Editing a nanobody against a bacterial four-helix bundle protein

The target, a four-helix bundle protein from bacteria: MIFPSDERYALSDQLKRSANAIIANIAESHGRYAYKDKVRVLYIARGEIVETRSHLAVAYGRDYIKQSTFTDLNRRYTMLTQSLNLYIKNLQSK

The starting binder, a 114-residue nanobody: DVQLQESGGGLVQAGGSLRLSCAASGSTLSDLFVGWWRQAPGKEREFVARIDLFGSTTLADSVKGRFTISIDSAENTLALQMNRLKPEDTAVYYCFAFFGGFYWGQGTQVTVSS

Predicted starting complex, target first:
């Protein structure tokens, strides 16, 4: 994925920050002992997914990324959301 | 269910290179959060490298500039290219993925002799 060289650093930085935060929070949840702590951190990861998808939609609306790239990434983040919700649900059933 | 299998480990002299591979079955790697962790004897497992769904890579500071992580979509494998290896890189290297839970491979031993 390529942003034009003179595009706003703010959008690119926010997208990178929120996307990285998803993985960081999922990984941190793995290291937590208590199921309630795991779920709390996973809810943070879920919020970062929503933020990432919002930044992605803005990038697409401004023609910074192609439709095929947006459709593919949107599908991947939808799958991640479903996977994360399943994991949270399984933890909450304990 | 997702199954992961590492390969490519071995014994190498300091300064050498190795390429680790992680083959996945049960899911497409590019649809997952994937990466590499390692565990040296007597130490906790530590992060090495990951790729997010956006395609961005993140490497631990201790391996930046020496290691590269990539996905081969056609072969559905995750690779870790390790250059300028040091004795402190000696560890069991684990591939991981997140999909409804955490999946880990069995690990592959990397030993770097001085």
């Amino acid at each position: 994925m390529i942003f034009p060289s003179d595009e706003r650093y703010a959008l690119s930085d926010q997208l990178k920050r929120s996307a990285n935060a998803i993985i960081a929070n999922i990984a941190e949840s793995h290291g937590r002992y208590a199921y309630k702590d795991k779920v709390r951190v996973l809810y943070i990861a879920r919020g970062e997914i929503v933020e990432t998808r919002s930044h992605l939609a803005v990038a697409y609306g401004r023609d910074y990324i192609k439709q095929s790239t947006f459709t593919d990434l949107n599908r991947r983040y939808t799958m991640l959301t479903q996977s994360l919700n399943l994991y949270i649900k399984n933890l909450q059933s304990k | 269910d997702v199954q992961l299998q590492e390969s490519g480990g071995g014994l190498v002299q300091a300064g050498g290179s190795l390429r680790l591979s992680c083959a996945a079955s049960g899911s497409t790697l590019s649809d997952l959060f994937v990466g590499w962790w390692r565990q040296a004897p007597g130490k906790e497992r530590e992060f090495v490298a990951r790729i997010d769904l956006f395609g961005s890579t993140t490497l631990a500071d201790s391996v930046k500039g020496r290691f590269t992580i990539s996905i081969d979509s056609a072969e559905n494998t995750l690779a870790l290219q390790m250059n300028r290896l040091k004795p402190e890189d000696t560890a069991v290297y684990y591939c991981f993925a997140f999909f409804g839970g955490f999946y880990w491979g069995q690990g592959t031993q990397v030993t770097v002799s001085s």

The site is a helical surface formed by two stretches of the target, roughly Leu15 to His30 and Asp72 to Tyr87. It mixes nonpolar residues such as Ile23, Ile26 and Leu80 with polar ones such as Asn20, Arg76 and Ser83. Numbering runs sequentially along each chain and follows no antibody scheme.

Every structure and binding effect described here is computed, and none is measured. Each candidate is made from the best design so far, called the reference, and compared with it. Edited positions always belong to the binder. The first reference is the starting nanobody, for which the modelling finds no reliable placement on the target.

Candidate 1. Serine in place of Leu53, in CDR2, is predicted to make the nanobody bind worse. The edit trades a branched hydrocarbon for a small hydroxyl side chain. Neither version docks convincingly, so no particular contact can be blamed, and Leu53 stays.

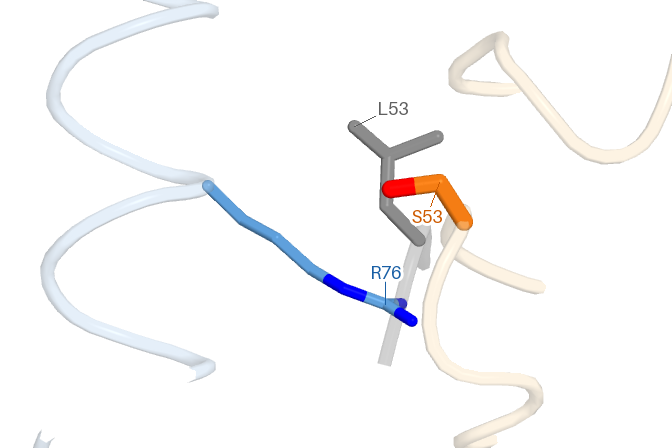
Serine in place of Leu53 near target Arg76, with the old binder laid onto the new pose, the old side chain gray, the new one orange and target residues blue. The close-ups each come from a single predicted structure, whose polar contacts are dashed; the text goes by what most predictions agree on, which may be fewer bonds.

Candidate 2. With isoleucine in place of Leu53 and serine in place of Gly100, in CDR3, the design underperforms the reference in predicted binding. Isoleucine keeps the hydrophobic character but branches closer to the backbone, while serine adds a side chain where there was none. The pose remains uncertain and the two effects cannot be separated. Neither edit is kept.

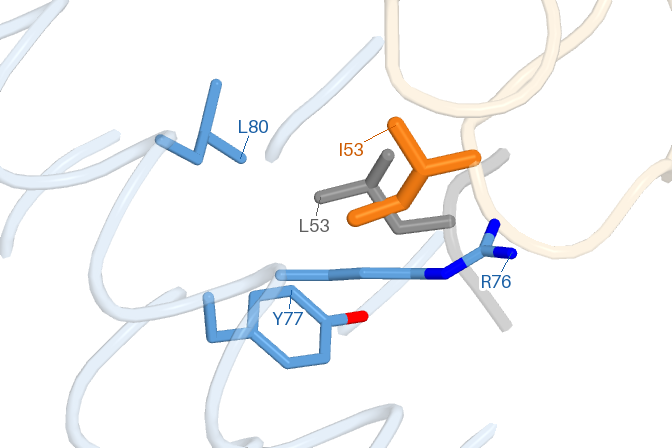
Isoleucine in place of Leu53, with target Arg76, Tyr77 and Leu80.

Candidate 3. Against the reference, the variant with proline in place of Leu53 and asparagine in place of Phe99, in CDR3, ranks lower for computed binding. Proline restricts the backbone, and asparagine replaces an aromatic ring with a polar amide. Again there is no dependable pose to explain the result, so the starting design remains the reference.

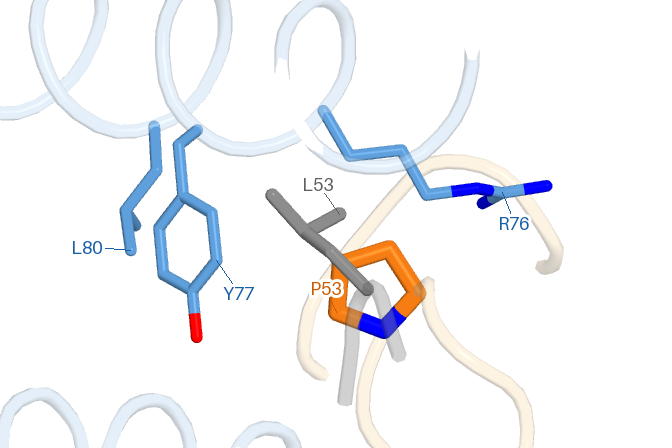
Proline in place of Leu53, with target Arg76, Tyr77 and Leu80.

Candidate 4. Lysine in place of Ser30, in CDR1, and tryptophan in place of Phe98, in CDR3, make the nanobody a better predicted binder. A credible pose now appears, with Trp98 lying against the target's Ile26, Leu80, Leu84 and Tyr87, a largely nonpolar patch that suits a broad indole ring. Lys30 sits close to target Arg76, an unpromising pairing of like charges. Tryptophan looks the likelier contributor, but the edits are not tested separately here. Both carry forward.

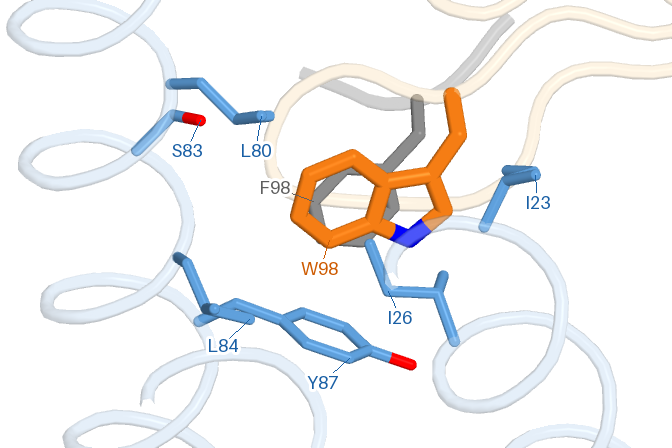
Tryptophan in place of Phe98, with target residues including Ile26, Leu80, Leu84 and Tyr87.

Candidate 5. The calculation puts leucine in place of Phe33, in CDR1, together with tryptophan in place of Phe102, in CDR3, far above the reference. Phe33 touches the target's Ile22, Ile23, Ile26 and Leu80, whereas the smaller leucine keeps only Ile23 and Leu80. Trp102 retains the old ring's contacts with target Ile26, Ala27 and His30, reaches Ile23 as well, and hydrogen bonds to His30, which phenylalanine's side chain cannot do.

Elsewhere, the binder's Lys30 gains a backbone hydrogen bond to target Arg76, while its Asp52 and Thr58 settle against target Ala19 and Asn20, respectively. The pair seems to seat the whole nanobody better, and both edits enter the reference.

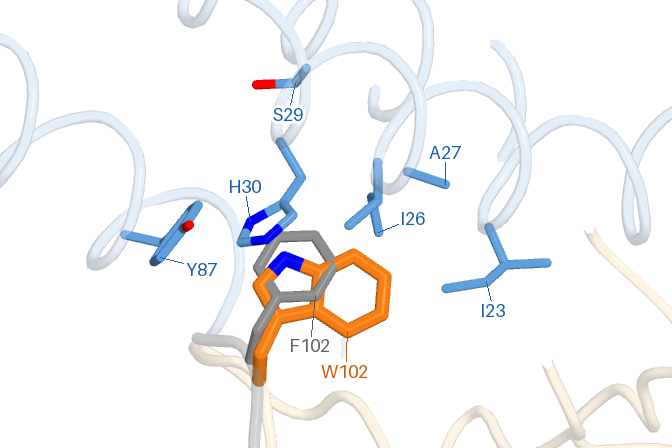
Tryptophan in place of Phe102, with target residues including Ile23, Ile26, Ala27 and His30.

Candidate 6. Introducing aspartate in place of Ser56, in CDR2, and tyrosine in place of Phe99 hurts predicted binding. Ser56 only grazes target Lys16, and aspartate makes fuller contact with it. Tyrosine keeps phenylalanine's packing against target Met79, Leu80 and Ser83 and adds a hydrogen bond to the Met79 backbone. These apparent gains do not explain the decline, though the cost of stripping water from new polar groups might. Both edits are dropped.

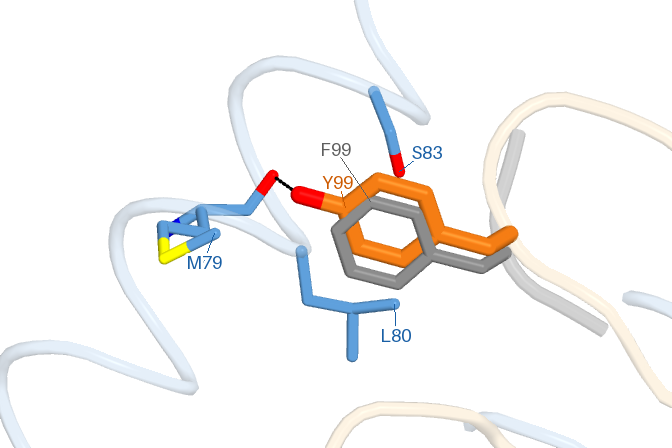
Tyrosine in place of Phe99, with target Met79, Leu80 and Ser83.

Candidate 7. Glycine in place of Leu33 is expected to make the nanobody bind far worse. Leucine rests on the target's Ile23 and Leu80, bridging the two stretches of the site, and with glycine there is no longer a trustworthy pose. Removing the side chain probably leaves a gap in the hydrophobic middle of the interface and may also loosen the loop. Leu33 stays.

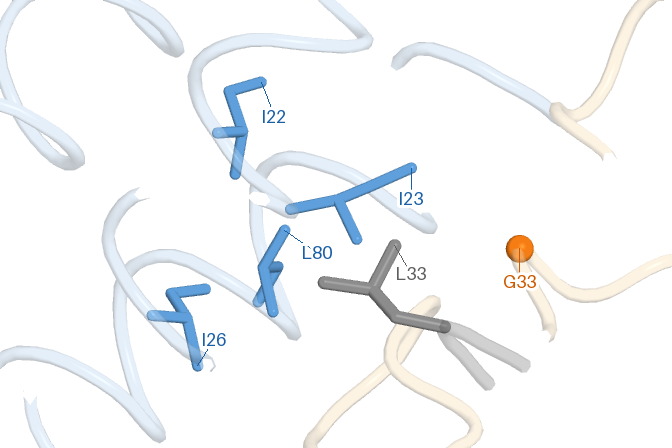
Glycine in place of Leu33, with target Ile22, Ile23, Ile26 and Leu80.

Candidate 8. With asparagine in place of Phe99 as its only edit, the design falls far short of the reference in modelled binding. The ring's packing on target Met79, Leu80 and Ser83 disappears. Asn99 makes a backbone hydrogen bond to Ser83, but the binder's Gly100 loses its own bond to that residue. A small amide seems a poor substitute for a ring covering methionine and leucine, and Phe99 is retained.

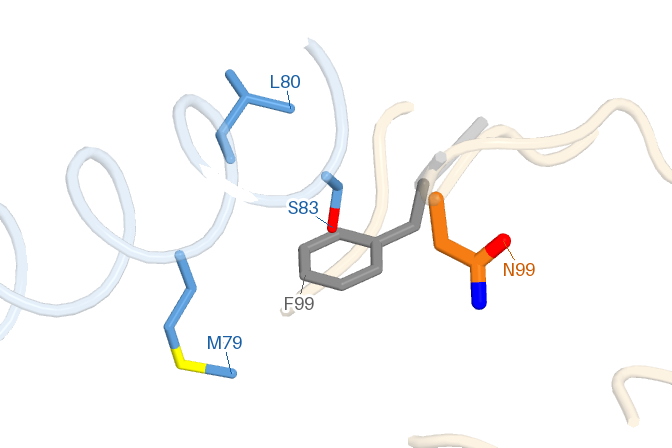
Asparagine in place of Phe99, with target Met79, Leu80 and Ser83.

Candidate 9. The variant with aspartate in place of Leu33 and glutamate in place of Leu53 ranks far lower for predicted binding. In the reference, Leu33 covers target Ile23 and Leu80, while Leu53 packs against target Arg76, Tyr77 and Leu80 and makes a backbone hydrogen bond to Arg76. The variant has no reliable pose. Burying carboxylates against nonpolar surface is probably too costly, even with an arginine nearby, although the share due to each edit is unknown. Both leucines remain.

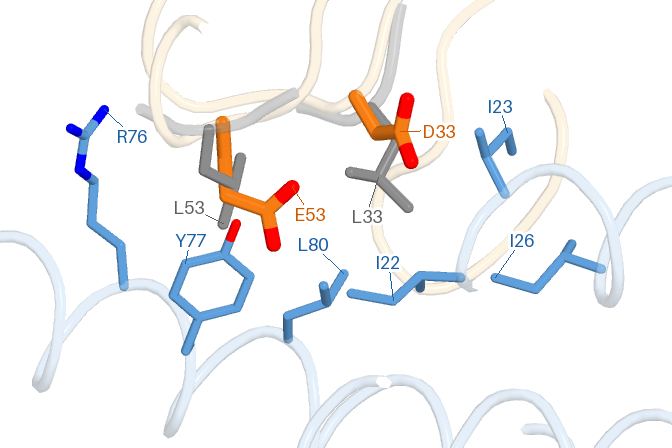
Glutamate in place of Leu53 and aspartate in place of Leu33, laid onto the earlier design's pose, with target residues including Ile23, Arg76, Tyr77 and Leu80.

Candidate 10. Phenylalanine in place of Trp98 and asparagine in place of Phe99 make the nanobody a much poorer binder in the model. The smaller ring at 98 keeps target Ile26, Leu84 and Tyr87 but loses Leu80, and Asn99 gives up the packing of Phe99 to merely brush Ser83. The binder's Asp52, Thr58 and Phe96 also lose their contacts with target Ala19, Asn20 and Ile23, respectively. Asparagine alone already causes a large drop, so this says little about position 98 by itself. The reference stands.

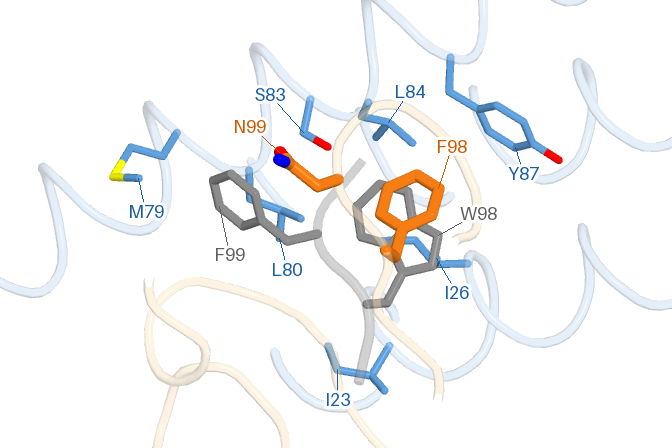
Phenylalanine in place of Trp98 and asparagine in place of Phe99, with target residues including Ile26, Met79, Leu80, Ser83, Leu84 and Tyr87.

Candidate 11. Computation puts valine in place of Gly101, in CDR3, far below the reference. Glycine only skims target Tyr87, and valine finds no stable contact at all. The binder's Trp102 gains a hydrogen bond to Tyr87, but its Gly100 loses the backbone bond to target Ser83. The loop likely needs a shape that glycine allows and a branched residue resists, so Gly101 stays.

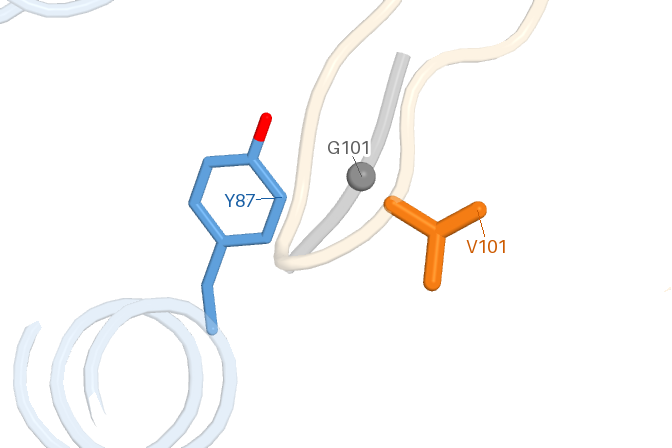
Valine in place of Gly101, with target Tyr87.

Candidate 12. Using leucine in place of Phe99 hurts computed binding. Leucine touches the same target residues, Met79, Leu80 and Ser83, and the binder's Asp31 even gains a salt bridge to target Arg75 and contact with Arg76. The contacts alone do not account for the loss. A flat ring may simply fit this surface more closely, and it is kept.

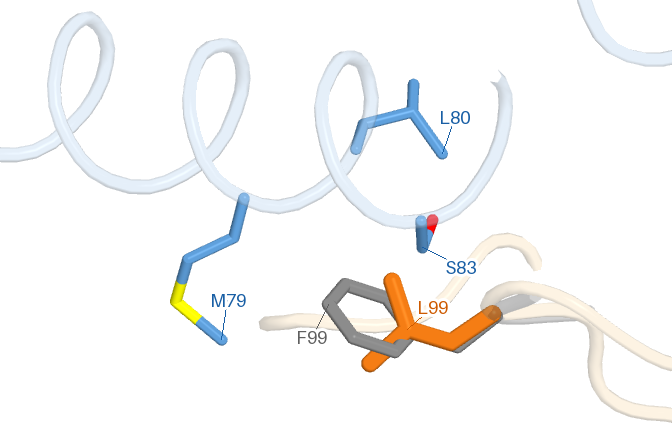
Leucine in place of Phe99, with target Met79, Leu80 and Ser83.

Candidate 13. Asparagine in place of Leu53 is predicted to make the nanobody bind far worse. Leucine lies against target Arg76, Tyr77 and Leu80, with a backbone bond to Arg76, whereas the variant cannot be placed with confidence. Asparagine is close to leucine in size, which points to polarity as the problem and agrees with the earlier result for serine. Leu53 is retained.

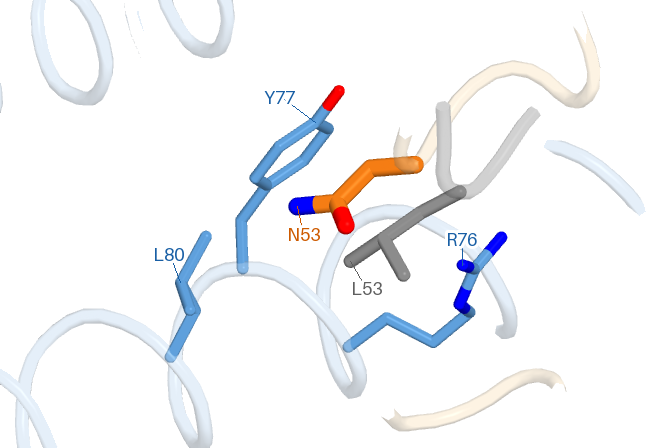
Asparagine in place of Leu53, with target Arg76, Tyr77 and Leu80.

Candidate 14. With valine in place of Gly100, the design underperforms the reference in expected binding. The backbone hydrogen bond to target Ser83 survives, and valine adds packing on Ser83 and Leu86. The binder's Trp98 also picks up Ser83, but its Phe99 comes away from target Leu80. The added bulk may shift the loop, trading a central hydrophobic contact for less useful ones. Gly100 stays.

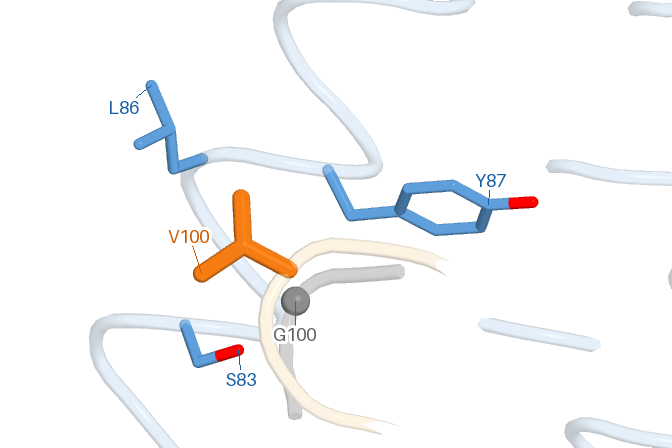
Valine in place of Gly100, with target Ser83, Leu86 and Tyr87.

Candidate 15. Compared with the reference, the variant with threonine in place of Asp52, in CDR2, ranks higher for predicted binding. Both side chains rest on target Ala19, and the binder's Leu53 actually loses its contact with target Leu80, so new contacts are not the explanation. A neutral residue with a methyl group is plausibly easier to bury against alanine than a carboxylate is. This becomes the reference.

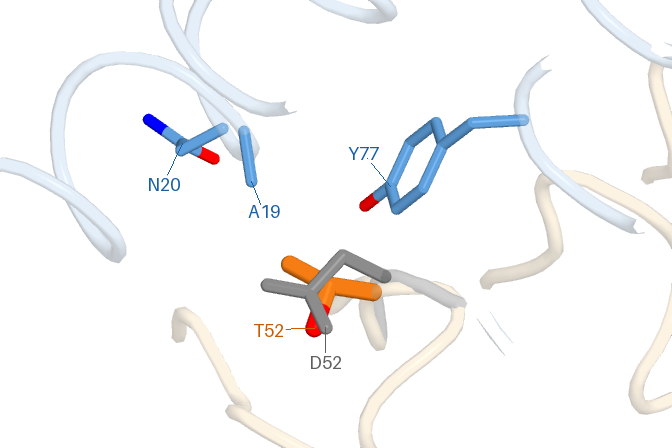
Threonine in place of Asp52, with target Ala19, Asn20 and Tyr77.

Candidate 16. Tyrosine in place of Lys30 and tyrosine in place of Gly100 make the nanobody a much poorer predicted binder. Tyr30 removes the like charge near target Arg75 and Arg76, keeps the backbone bond to Arg76, packs on that residue and hydrogen bonds to both it and Asp72. Tyr100 packs on target Ser83 and Leu86 but loses glycine's backbone bond to Ser83.

The binder's Asp31 gains a salt bridge to target Arg75 and its Trp98 reaches Ser83, yet Phe99 loses target Leu80 and Trp102 loses target Ile23. Bulk at 100 is the likelier culprit, given the valine result, but this pair cannot establish that. Neither edit is kept.

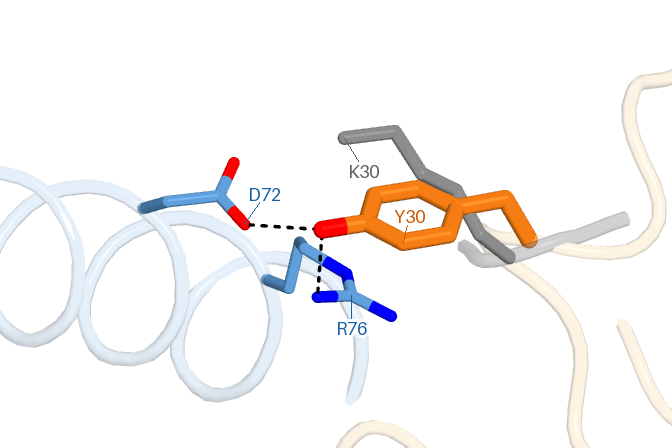
Tyrosine in place of Lys30, with target Asp72 and Arg76.

Candidate 17. The model puts tyrosine in place of Arg50, with isoleucine in place of Phe54, about level with the reference. Both positions are in CDR2. Arg50 hydrogen bonds to target Asn20 and packs on Ile23, while tyrosine bonds to the Asn20 backbone and packs on both residues. Ile54 keeps phenylalanine's contacts with target Leu15, Ala19, Leu73 and Tyr77 and adds Lys16. The binder's Leu53 regains target Leu80 as its Trp102 loses Ile23. Either each replacement does much the same job or their effects cancel, and the reference is unchanged.

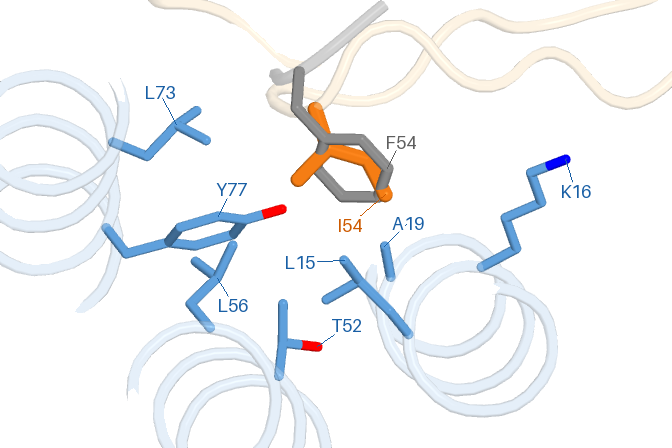
Isoleucine in place of Phe54, with target residues including Leu15, Lys16, Ala19, Leu73 and Tyr77.

Candidate 18. Combining glutamate in place of Arg50 with asparagine in place of Phe99 badly hurts predicted binding. Glu50 still touches target Ile23 but lacks the hydrogen bond to Asn20, and Asn99 again trades the ring's packing for a backbone bond to target Ser83. The binder's Phe54 loses target Tyr77, Gly100 loses its bond to Ser83, and Trp102 loses Ile23. Since asparagine is so damaging alone, the effect of the charge reversal is unresolved. Both edits are dropped.

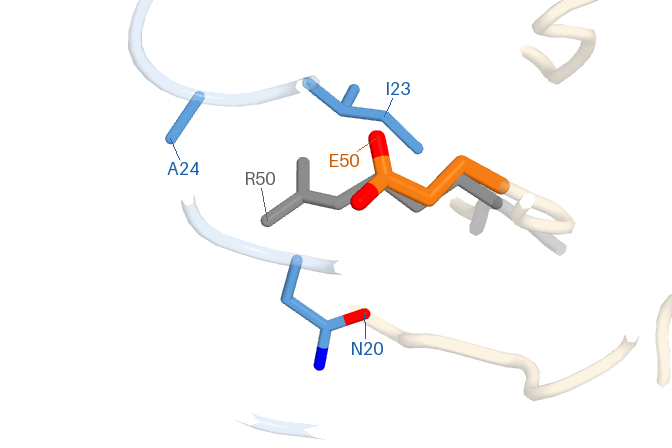
Glutamate in place of Arg50, with target Asn20, Ile23 and Ala24.

The best design overall is candidate 15, which carries Lys30, Leu33, Thr52, Trp98 and Trp102. It has a confidently modelled interface and is predicted to bind far better than the starting nanobody.

Its sequence: DVQLQESGGGLVQAGGSLRLSCAASGSTLKDLLVGWWRQAPGKEREFVARITLFGSTTLADSVKGRFTISIDSAENTLALQMNRLKPEDTAVYYCFAWFGGWYWGQGTQVTVSS

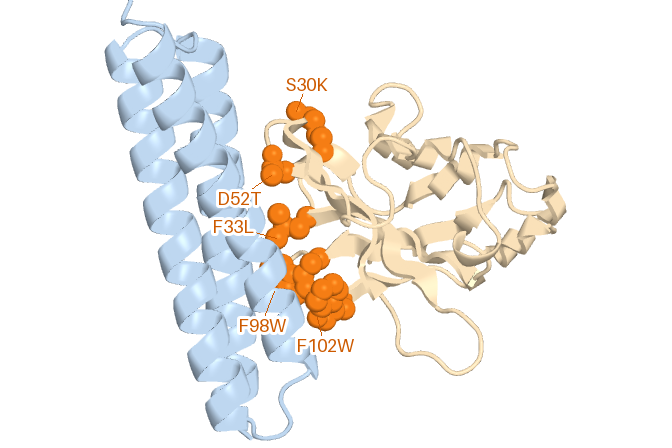
The whole final complex, with the target pale blue, the binder pale orange and the side chains that differ from the start shown as orange spheres.

For this target, the predictions favor covering the nonpolar surface around its Ile23, Ile26, Leu80 and Leu84. The binder does so with leucine at 33, phenylalanine at 96 and tryptophans at 98 and 102, while framework Trp104 joins Trp102 against target His30. Both introduced tryptophans arrive in paired edits, so their individual worth is inferred. Single edits support phenylalanine at 99 over leucine or asparagine, leucine at 53 over small polar residues, and leucine at 33 over glycine.

Around that core, the models favor glycines at binder positions 100 and 101, with the backbone at 100 bonded to target Ser83, and neutral threonine over aspartate at 52. Binder positions 50 and 54 appear more tolerant, at least when a hydrogen bond to target Asn20 and hydrophobic packing near Leu15 and Leu73 are preserved. The binder's Thr58 also bonds to Asn20, and its Asp31 forms a salt bridge with target Arg76.

The predictions argue against polar or charged replacements at binder positions 33, 53 and 99, and against added bulk at 100 or 101. They also give little reason to chase extra hydrogen bonds or salt bridges at the rim, since several candidates gain them and still fall behind.